# Shaping a nanobody against PilT

The nanobody covers a mostly helical surface of PilT, a bacterial twitching motility protein. Acidic side chains lie beside a tyrosine and several nonpolar residues, and a short loop offers backbone groups for hydrogen bonding.

Target sequence: MRMLLDTHILLWTLSEDPKLSSKARKLIENAAEIYISAATFWEISIKVGLGKLTVDLDEIREYCLESGFVELPITPEHAIAVKDLEHHHKDPFDRLIIATAISEPMKLLTADPQVAQYTSLAILV

Starting nanobody: QLQLVESGGGLVQAGGSMRLSCAASRNKSVRAVGWHRQAPGKQRELVAKIGSRGIYYADSVKGRFTISRDNTKNTVYLQMNSLKVEDTAVYYCAAFSLSKLRLYWGQGTQVTVSS

Predicted starting complex, target first:
Amino acid sequence: MRMLLDTHILLWTLSEDPKLSSKARKLIENAAEIYISAATFWEISIKVGLGKLTVDLDEIREYCLESGFVELPITPEHAIAVKDLEHHHKDPFDRLIIATAISEPMKLLTADPQVAQYTSLAILV
Amino acid sequence: QLQLVESGGGLVQAGGSMRLSCAASRNKSVRAVGWHRQAPGKQRELVAKIGSRGIYYADSVKGRFTISRDNTKNTVYLQMNSLKVEDTAVYYCAAFSLSKLRLYWGQGTQVTVSS
Repeated sequence: MRMLLDTHILLWTLSEDPKLSSKARKLIENAAEIYISAATFWEISIKVGLGKLTVDLDEIREYCLESGFVELPITPEHAIAVKDLEHHHKDPFDRLIIATAISEPMKLLTADPQVAQYTSLAILV
Repeated sequence: QLQLVESGGGLVQAGGSMRLSCAASRNKSVRAVGWHRQAPGKQRELVAKIGSRGIYYADSVKGRFTISRDNTKNTVYLQMNSLKVEDTAVYYCAAFSLSKLRLYWGQGTQVTVSS
């Protein structure tokens, strides 16, 4: 089963953050394939530019590759699918990641209940 | 908390050499350590880094600077040879901790290259 991580789940995984639930840890450990969207790197890059995060993005990317995570480019199909989403919230990165999960399709691992409202593909952890 | 202590800066004549040291208090979670510099009126730039993919050098220092690491001392060195006036800057050690999701910075050491 292919699994897409949202941005918070990725960051918590990298840092072994206690906020990452035991359910999330087991799902990530047992997944056949873990995907990270380019949208996640874009969101982190924006936060670095704003001073909200002070990280080395090249090292984050390399750790993802070392961990066997698969990078997923943003495609027009992902972007177009955003128009079909219901309007539960406004975050454009969340909406793009959700549309990506639906259009591929992939399971989407998230800690945000609002994200889980969009699709049965979302796994709330 | 990760602490970085820099040493080795000072005044040197053009064509000379100098070695900077960066000692880390702990490095279990450190993925990358490197040197940045900031000349007056300029943006801070990465000079050299030991990272997970190996060693990086900025084009302006390739062949003249060498970064190295002594794991037994938790120390990273920057050997600077054939120094030029344009190498004059404050040099900062930086370390990226993956577990903290944070770049840590030293306080900087002045390198001044006189003609």

Residues are numbered sequentially along each chain, not by an antibody scheme. All structures and binding outcomes here are computed, and none has been measured.

At the start, the binder's Arg31 in CDR1 and Lys49 and Arg53 in CDR2 form salt bridges with the target's acids, while Phe96, Leu98, Leu101 and Leu103 in CDR3 supply nonpolar contacts. Each trial alters the best design so far, called the reference, and is compared with it.

## Trial 1

What does p.Ser52Gly + p.Leu103Arg do to the starting design?

Prediction: The variant is far inferior by the score and is dropped. In the reference, binder Ser52 hydrogen-bonds to target Glu59, and binder Leu103 rests against target Thr54 and Val55, with a backbone hydrogen bond to Thr54. The variant cannot be placed reliably. Losing the hydroxyl or the nonpolar contact could be responsible.

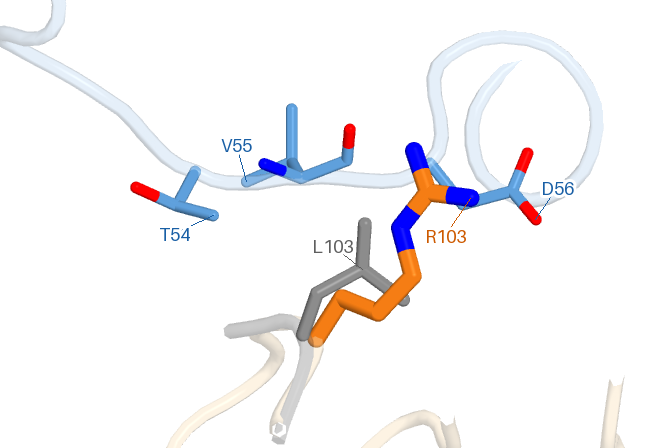
The change p.Leu103Arg is overlaid on the earlier pose, with the old side chain gray, the new one orange, and target Thr54, Val55 and Asp56 blue. Only one of the repeated predictions is pictured each time, with dashes for its possible hydrogen bonds; the text counts only contacts that most of the models share.

## Trial 2

How does p.Arg31Ser + p.Phe96Trp fare?

Prediction: By the score it is far inferior, so the starting design stays. Binder Arg31 pairs with target Glu59 and Glu66 and touches Tyr63, while binder Phe96 nestles among target Val55, Asp56, Glu59 and Ile60. No dependable pose emerges for the variant. Serine cannot form salt bridges, and tryptophan may be too bulky.

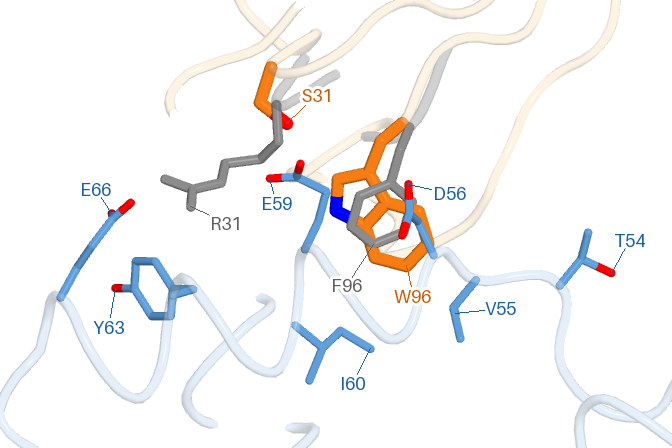
The changes p.Arg31Ser + p.Phe96Trp are overlaid on the earlier pose near target Glu59, Ile60, Tyr63 and Glu66.

## Trial 3

What follows from p.Gly51Arg + p.Leu98Thr + p.Leu103Lys?

Prediction: This design is superior by the score and becomes the reference. Binder Gly51 only grazes target Glu59, whereas Arg51 forms a salt bridge with target Glu62. Binder Thr98 keeps leucine's contact with target Tyr63. Binder Lys103 trades leucine's contacts at target Thr54 and Val55 for a salt bridge with Glu59 and a backbone hydrogen bond to Asp56.

Elsewhere, binder Lys49 switches from target Asp56 to Glu59, and binder Ser52 and Arg53 reach target Glu66. Target Glu59 loses its bridge to binder Arg31 and its contact with binder Ala32. Added positive charge plausibly suits the acidic helix, though no single change can take the credit.

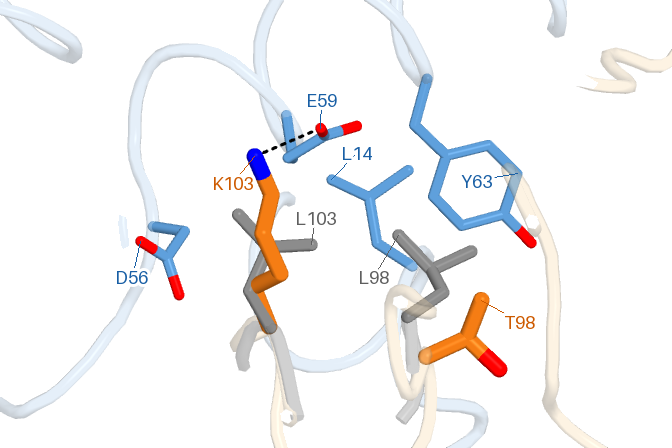
The changes p.Leu98Thr + p.Leu103Lys appear with target Leu14, Asp56, Glu59 and Tyr63, the old binder overlaid on the new pose.

## Trial 4

How does p.Lys49Arg + p.Arg51Lys compare?

Prediction: It is far inferior by the score and is set aside. Binder Lys49 bridges to target Glu59 and Glu62, and binder Arg51 to target Glu62. The swap preserves charge yet leaves the pose uncertain, suggesting that side-chain reach or shape matters at one or both positions.

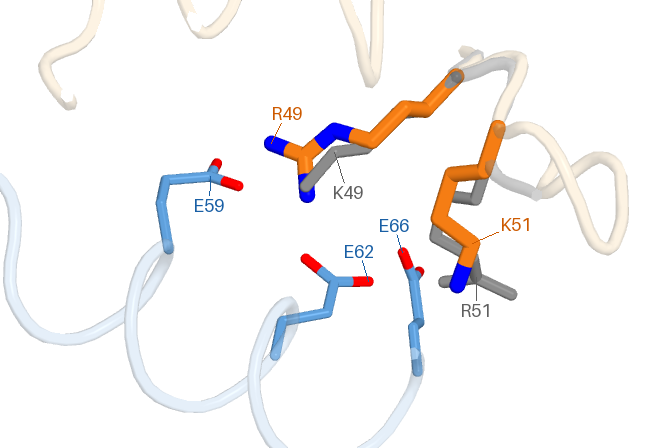
The changes p.Lys49Arg + p.Arg51Lys are overlaid on the earlier pose beside target Glu59, Glu62 and Glu66.

## Trial 5

What is the effect of p.Arg53Asp + p.Ser99Arg?

Prediction: The result is far inferior by the score, and the reference stands. Binder Arg53 hydrogen-bonds to the backbone of target Leu65 and lies against Glu66. Aspartate loses that bond and puts a negative charge beside target Glu66, making repulsion a likely cost. Binder position 99 hardly meets target Ser15 in either form, and binder Phe96 loses contact with target Tyr63.

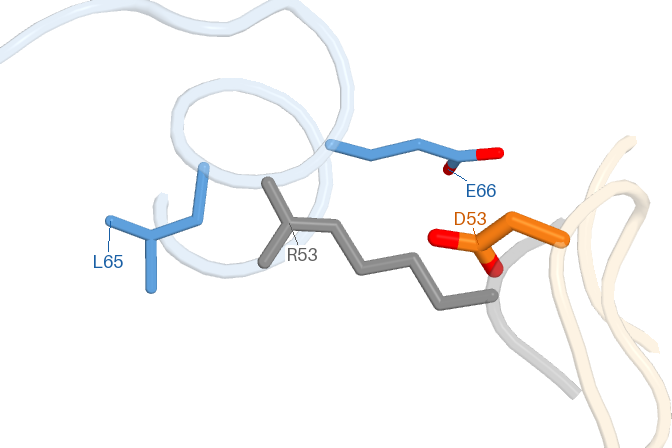
The change p.Arg53Asp is shown with target Leu65 and Glu66.

## Trial 6

What happens with p.Arg53Gly + p.Thr98Ile + p.Lys103Arg?

Prediction: Far inferior by the score, this variant is discarded. In the reference, binder Arg53 meets target Leu65 and Glu66, binder Thr98 meets target Tyr63, and binder Lys103 holds target Asp56 and Glu59. With all three altered and no trustworthy pose, the cause remains open.

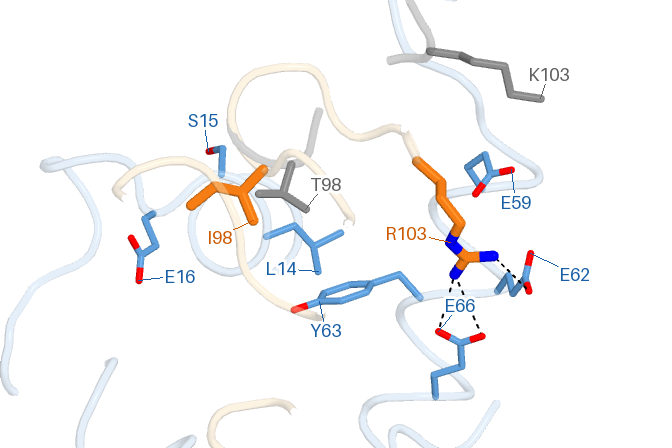
The changes p.Thr98Ile + p.Lys103Arg appear among target residues including Leu14, Glu59, Glu62 and Tyr63.

## Trial 7

Where does p.Arg53Lys + p.Arg102Val lead?

Prediction: The pair is superior by the score and is carried forward. Binder Lys53 gives up arginine's contacts with target Leu65 and Glu66 and finds no stable partner. Binder Val102 touches target Val55 as well as Thr54, where arginine reaches only Thr54. Meanwhile, binder Arg51 moves its salt bridge from target Glu62 to Glu66. Either this shift or the added nonpolar contact might help.

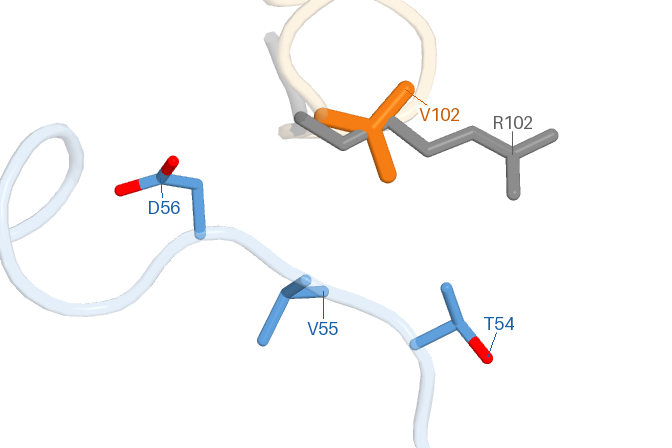
The change p.Arg102Val is shown beside target Thr54, Val55 and Asp56.

## Trial 8

How does the design respond to p.Arg31Tyr + p.Val102Arg?

Prediction: It is about level by the score, so the reference stays. Binder Tyr31 still touches target Tyr63 and replaces the salt bridge to Glu66 with a hydrogen bond and close contact. Binder Arg102 keeps target Thr54 but loses Val55. Binder Arg51 regains target Glu62, and binder Phe96 and Lys103 settle against target Asp56, so gains may offset losses.

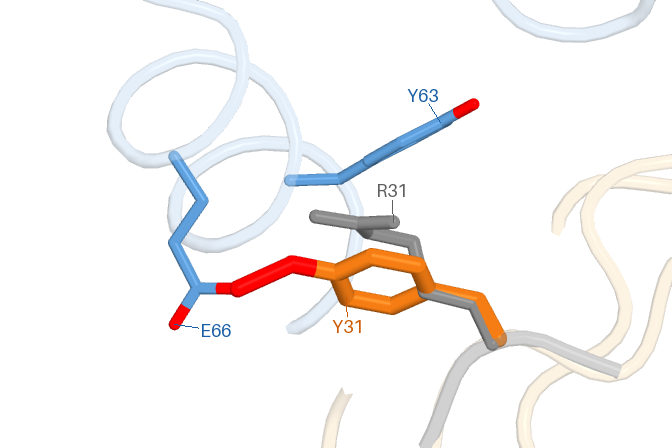
The change p.Arg31Tyr is shown with target Tyr63 and Glu66.

## Trial 9

What comes of p.Arg51Gly + p.Thr98Ile + p.Val102Arg?

Prediction: The combination is far inferior by the score and is not kept. It removes binder Arg51's bridge to target Glu66 and alters the side chains facing target Tyr63, Thr54 and Val55. Its own pose is unreliable. The lost charge is one suspect, and binder Ile98, shared with trial 6, is another.

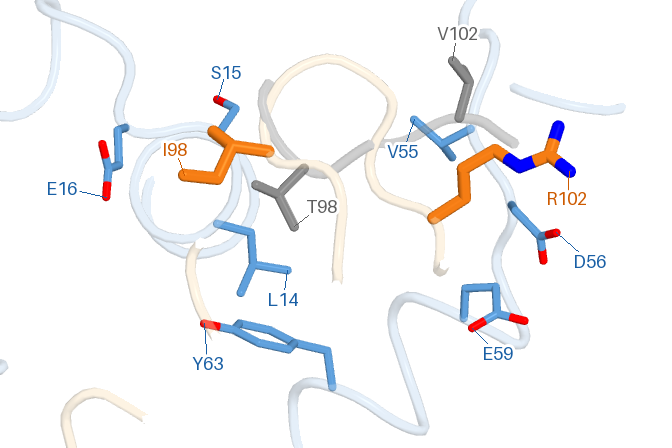
The changes p.Thr98Ile + p.Val102Arg appear among target residues including Leu14, Val55, Asp56 and Tyr63.

## Trial 10

How does p.Thr98Met + p.Val102Leu perform?

Prediction: By the score it is far inferior, leaving the reference in place. Binder Thr98 lies against target Tyr63, and binder Val102 against target Thr54 and Val55. Both replacements are larger and may fit poorly, but the variant has no convincing pose to confirm this.

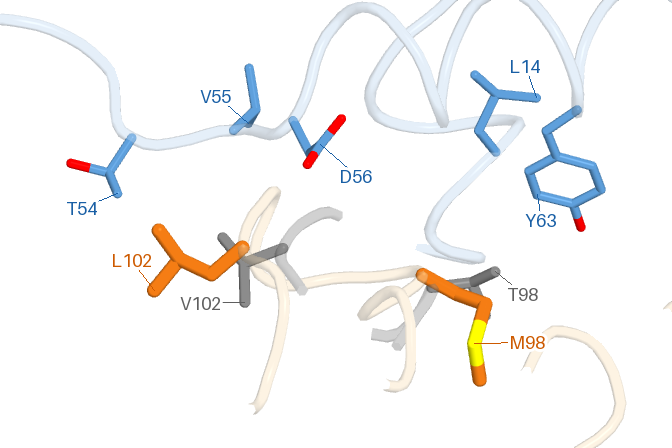
The changes p.Thr98Met + p.Val102Leu are overlaid on the earlier pose near target Thr54, Val55 and Tyr63.

## Trial 11

What does p.Lys100Asp + p.Val102Arg bring?

Prediction: Superior by the score, this variant becomes the reference. Binder position 100 only skims target Thr54 and Val55, before and after. Binder Arg102 loses valine's contact with target Val55 but stays against Thr54 and hydrogen-bonds to its backbone. Binder Arg51 adds a bridge to target Glu62, and binder Lys103 leans on target Asp56.

These bonds may contribute. However, the same return to arginine brings no net gain in trial 8, so binder Asp100 may matter in a way its contacts do not explain.

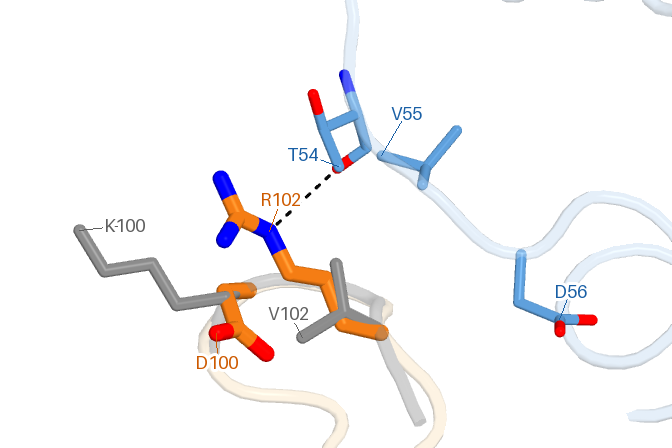
The changes p.Lys100Asp + p.Val102Arg are shown beside target Thr54, Val55 and Asp56.

## Trial 12

What results from p.Lys49Ser + p.Phe96Arg + p.Ser99Thr?

Prediction: The design is far inferior by the score and is dropped. Binder Lys49 pairs with target Glu59 and Glu62, binder Phe96 sits against target Glu59, Ile60 and Tyr63, and binder Ser99 scarcely reaches target Ser15. The variant's placement is uncertain. Removing salt bridges and putting charge into a partly nonpolar site are both plausible costs.

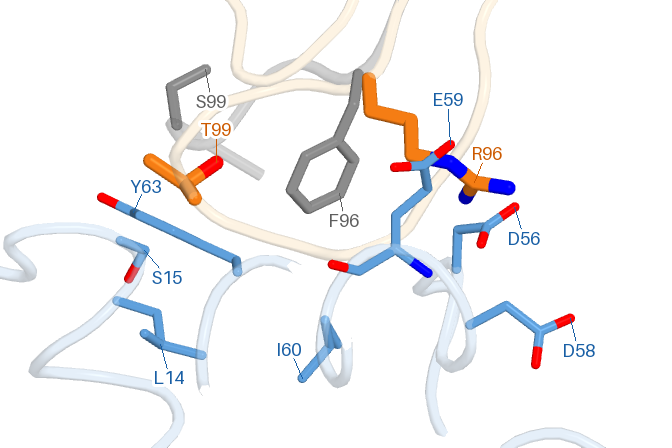
The changes p.Phe96Arg + p.Ser99Thr are overlaid on the earlier pose near target Ser15, Glu59, Ile60 and Tyr63.

## Trial 13

How does p.Arg31Gly + p.Arg51Ile + p.Ser52Gly turn out?

Prediction: It is far inferior by the score, and the reference holds. The glycines remove binder Arg31's salt bridge and binder Ser52's hydrogen bond to target Glu66, and position 31 almost loses touch with target Tyr63. Binder Ile51 contacts target Glu62, Tyr63 and Glu66 without arginine's bridges.

Binder Lys49 also loses its bridge to target Glu59, and binder Arg102 its bond to target Thr54. New contacts, including a hydrogen bond from binder Tyr56 to target Glu66, apparently cannot compensate.

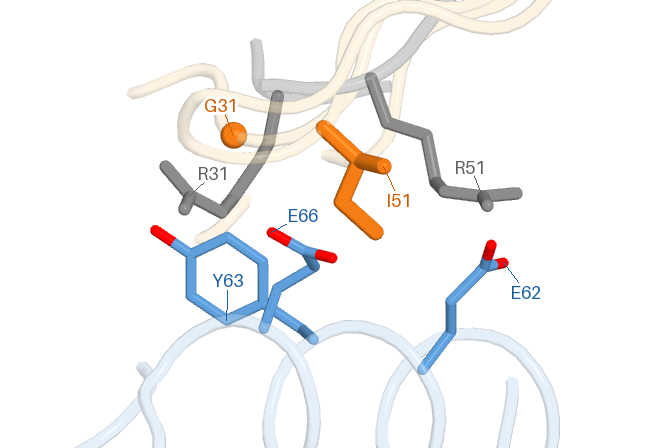
The changes p.Arg31Gly + p.Arg51Ile appear with target Glu62, Tyr63 and Glu66.

## Trial 14

What does p.Arg31Gly + p.Phe96Lys do?

Prediction: This pair is far inferior by the score and is rejected. Glycine removes the binder side chain that meets target Tyr63 and Glu66, while lysine replaces the ring lying against target Glu59, Ile60 and Tyr63. No reliable pose results. As in trial 12, positive charge may be a poor substitute for the ring, though neither trial isolates that change.

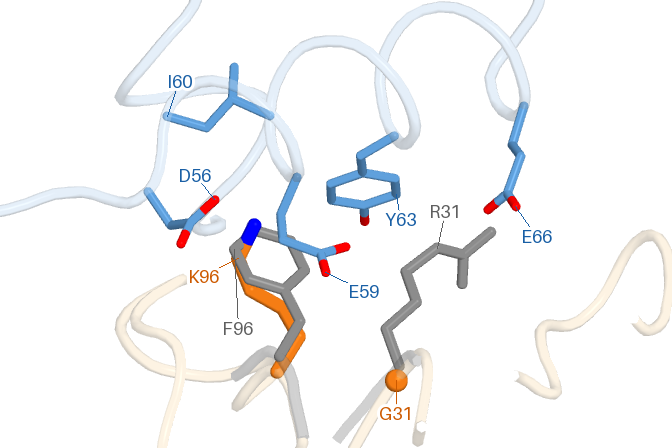
The changes p.Arg31Gly + p.Phe96Lys are overlaid on the earlier pose near target Glu59, Ile60, Tyr63 and Glu66.

## Trial 15

Where does p.Arg31Tyr + p.Arg51Ile stand?

Prediction: It is inferior by the score and is not retained. Binder Tyr31 keeps contact with target Tyr63, and binder Ile51 with target Glu66, but the arginines' salt bridges vanish. Binder Lys49 again loses its bridge to target Glu59, and binder Arg102 its bond to target Thr54. Lost charge pairing probably outweighs a backbone hydrogen bond gained between binder Lys103 and target Asp56.

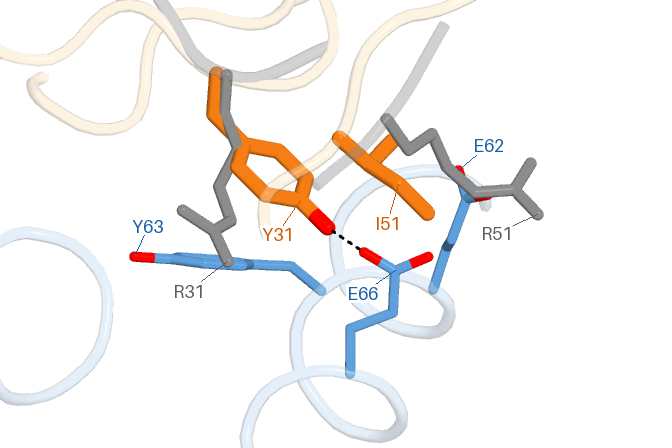
The changes p.Arg31Tyr + p.Arg51Ile are shown with target Glu62, Tyr63 and Glu66.

## Trial 16

What is the outcome of p.Arg51Ser + p.Arg102Asn?

Prediction: By the score the variant is inferior, so the reference remains. Binder Ser51 hardly reaches target Glu62 and Glu66, both of which arginine bridges. Binder Asn102 touches target Thr54 and Val55 but lacks arginine's hydrogen bond to the Thr54 backbone. Either loss could explain the decline.

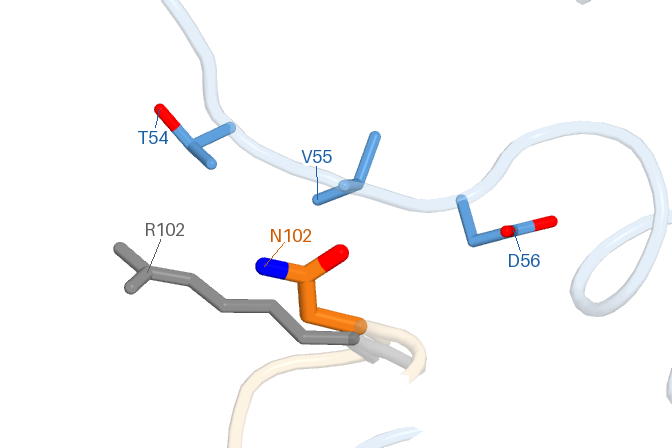
The change p.Arg102Asn is shown beside target Thr54, Val55 and Asp56.

## The resulting design

The overall best comes from trial 11 and is far superior to the start by the score, with a confidently predicted interface. It carries p.Gly51Arg + p.Arg53Lys + p.Leu98Thr + p.Lys100Asp + p.Leu103Lys, while binder position 102 is back to its original arginine.

Final nanobody: QLQLVESGGGLVQAGGSMRLSCAASRNKSVRAVGWHRQAPGKQRELVAKIRSKGIYYADSVKGRFTISRDNTKNTVYLQMNSLKVEDTAVYYCAAFSTSDLRKYWGQGTQVTVSS

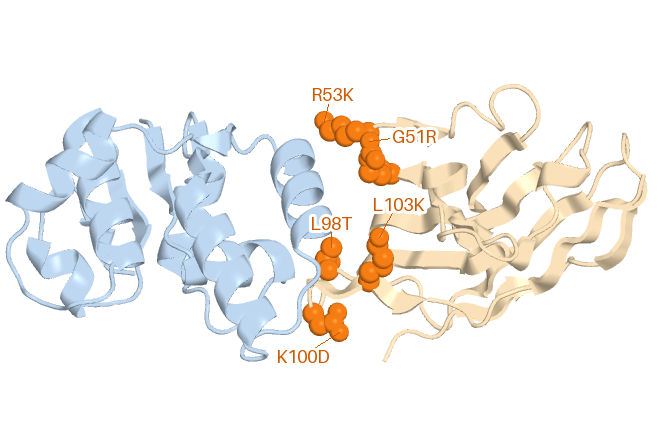
The whole final complex shows the target in pale blue and the binder in pale orange, with side chains that differ from the start as orange spheres.

## What PilT wants from a binder

The predictions favor long, positive side chains facing the acidic helix: binder Lys49 at target Glu59 and Glu62, binder Arg51 at target Glu62 and Glu66, and binder Lys103 at target Glu59. Binder Arg31, Ser52 and Lys53 gather around target Glu66, and tyrosine seems tolerable at binder position 31 when Arg51 remains.

They also favor a nonpolar center, with binder Phe96 against target Ile60 and Tyr63, the small binder Thr98 beside that tyrosine, and binder Leu101 among target Leu11, Leu14, Val55 and Ile60. At the loop, binder Arg102 bonds to the backbone of target Thr54, and is favored together with binder Asp100.

Because every trial combines changes, the cautions are inferences. The predictions argue against placing an acid beside target Glu66, stripping the binder's salt bridges, replacing its Phe96 with a charged or bulkier residue, enlarging its Thr98, or treating lysine and arginine as interchangeable.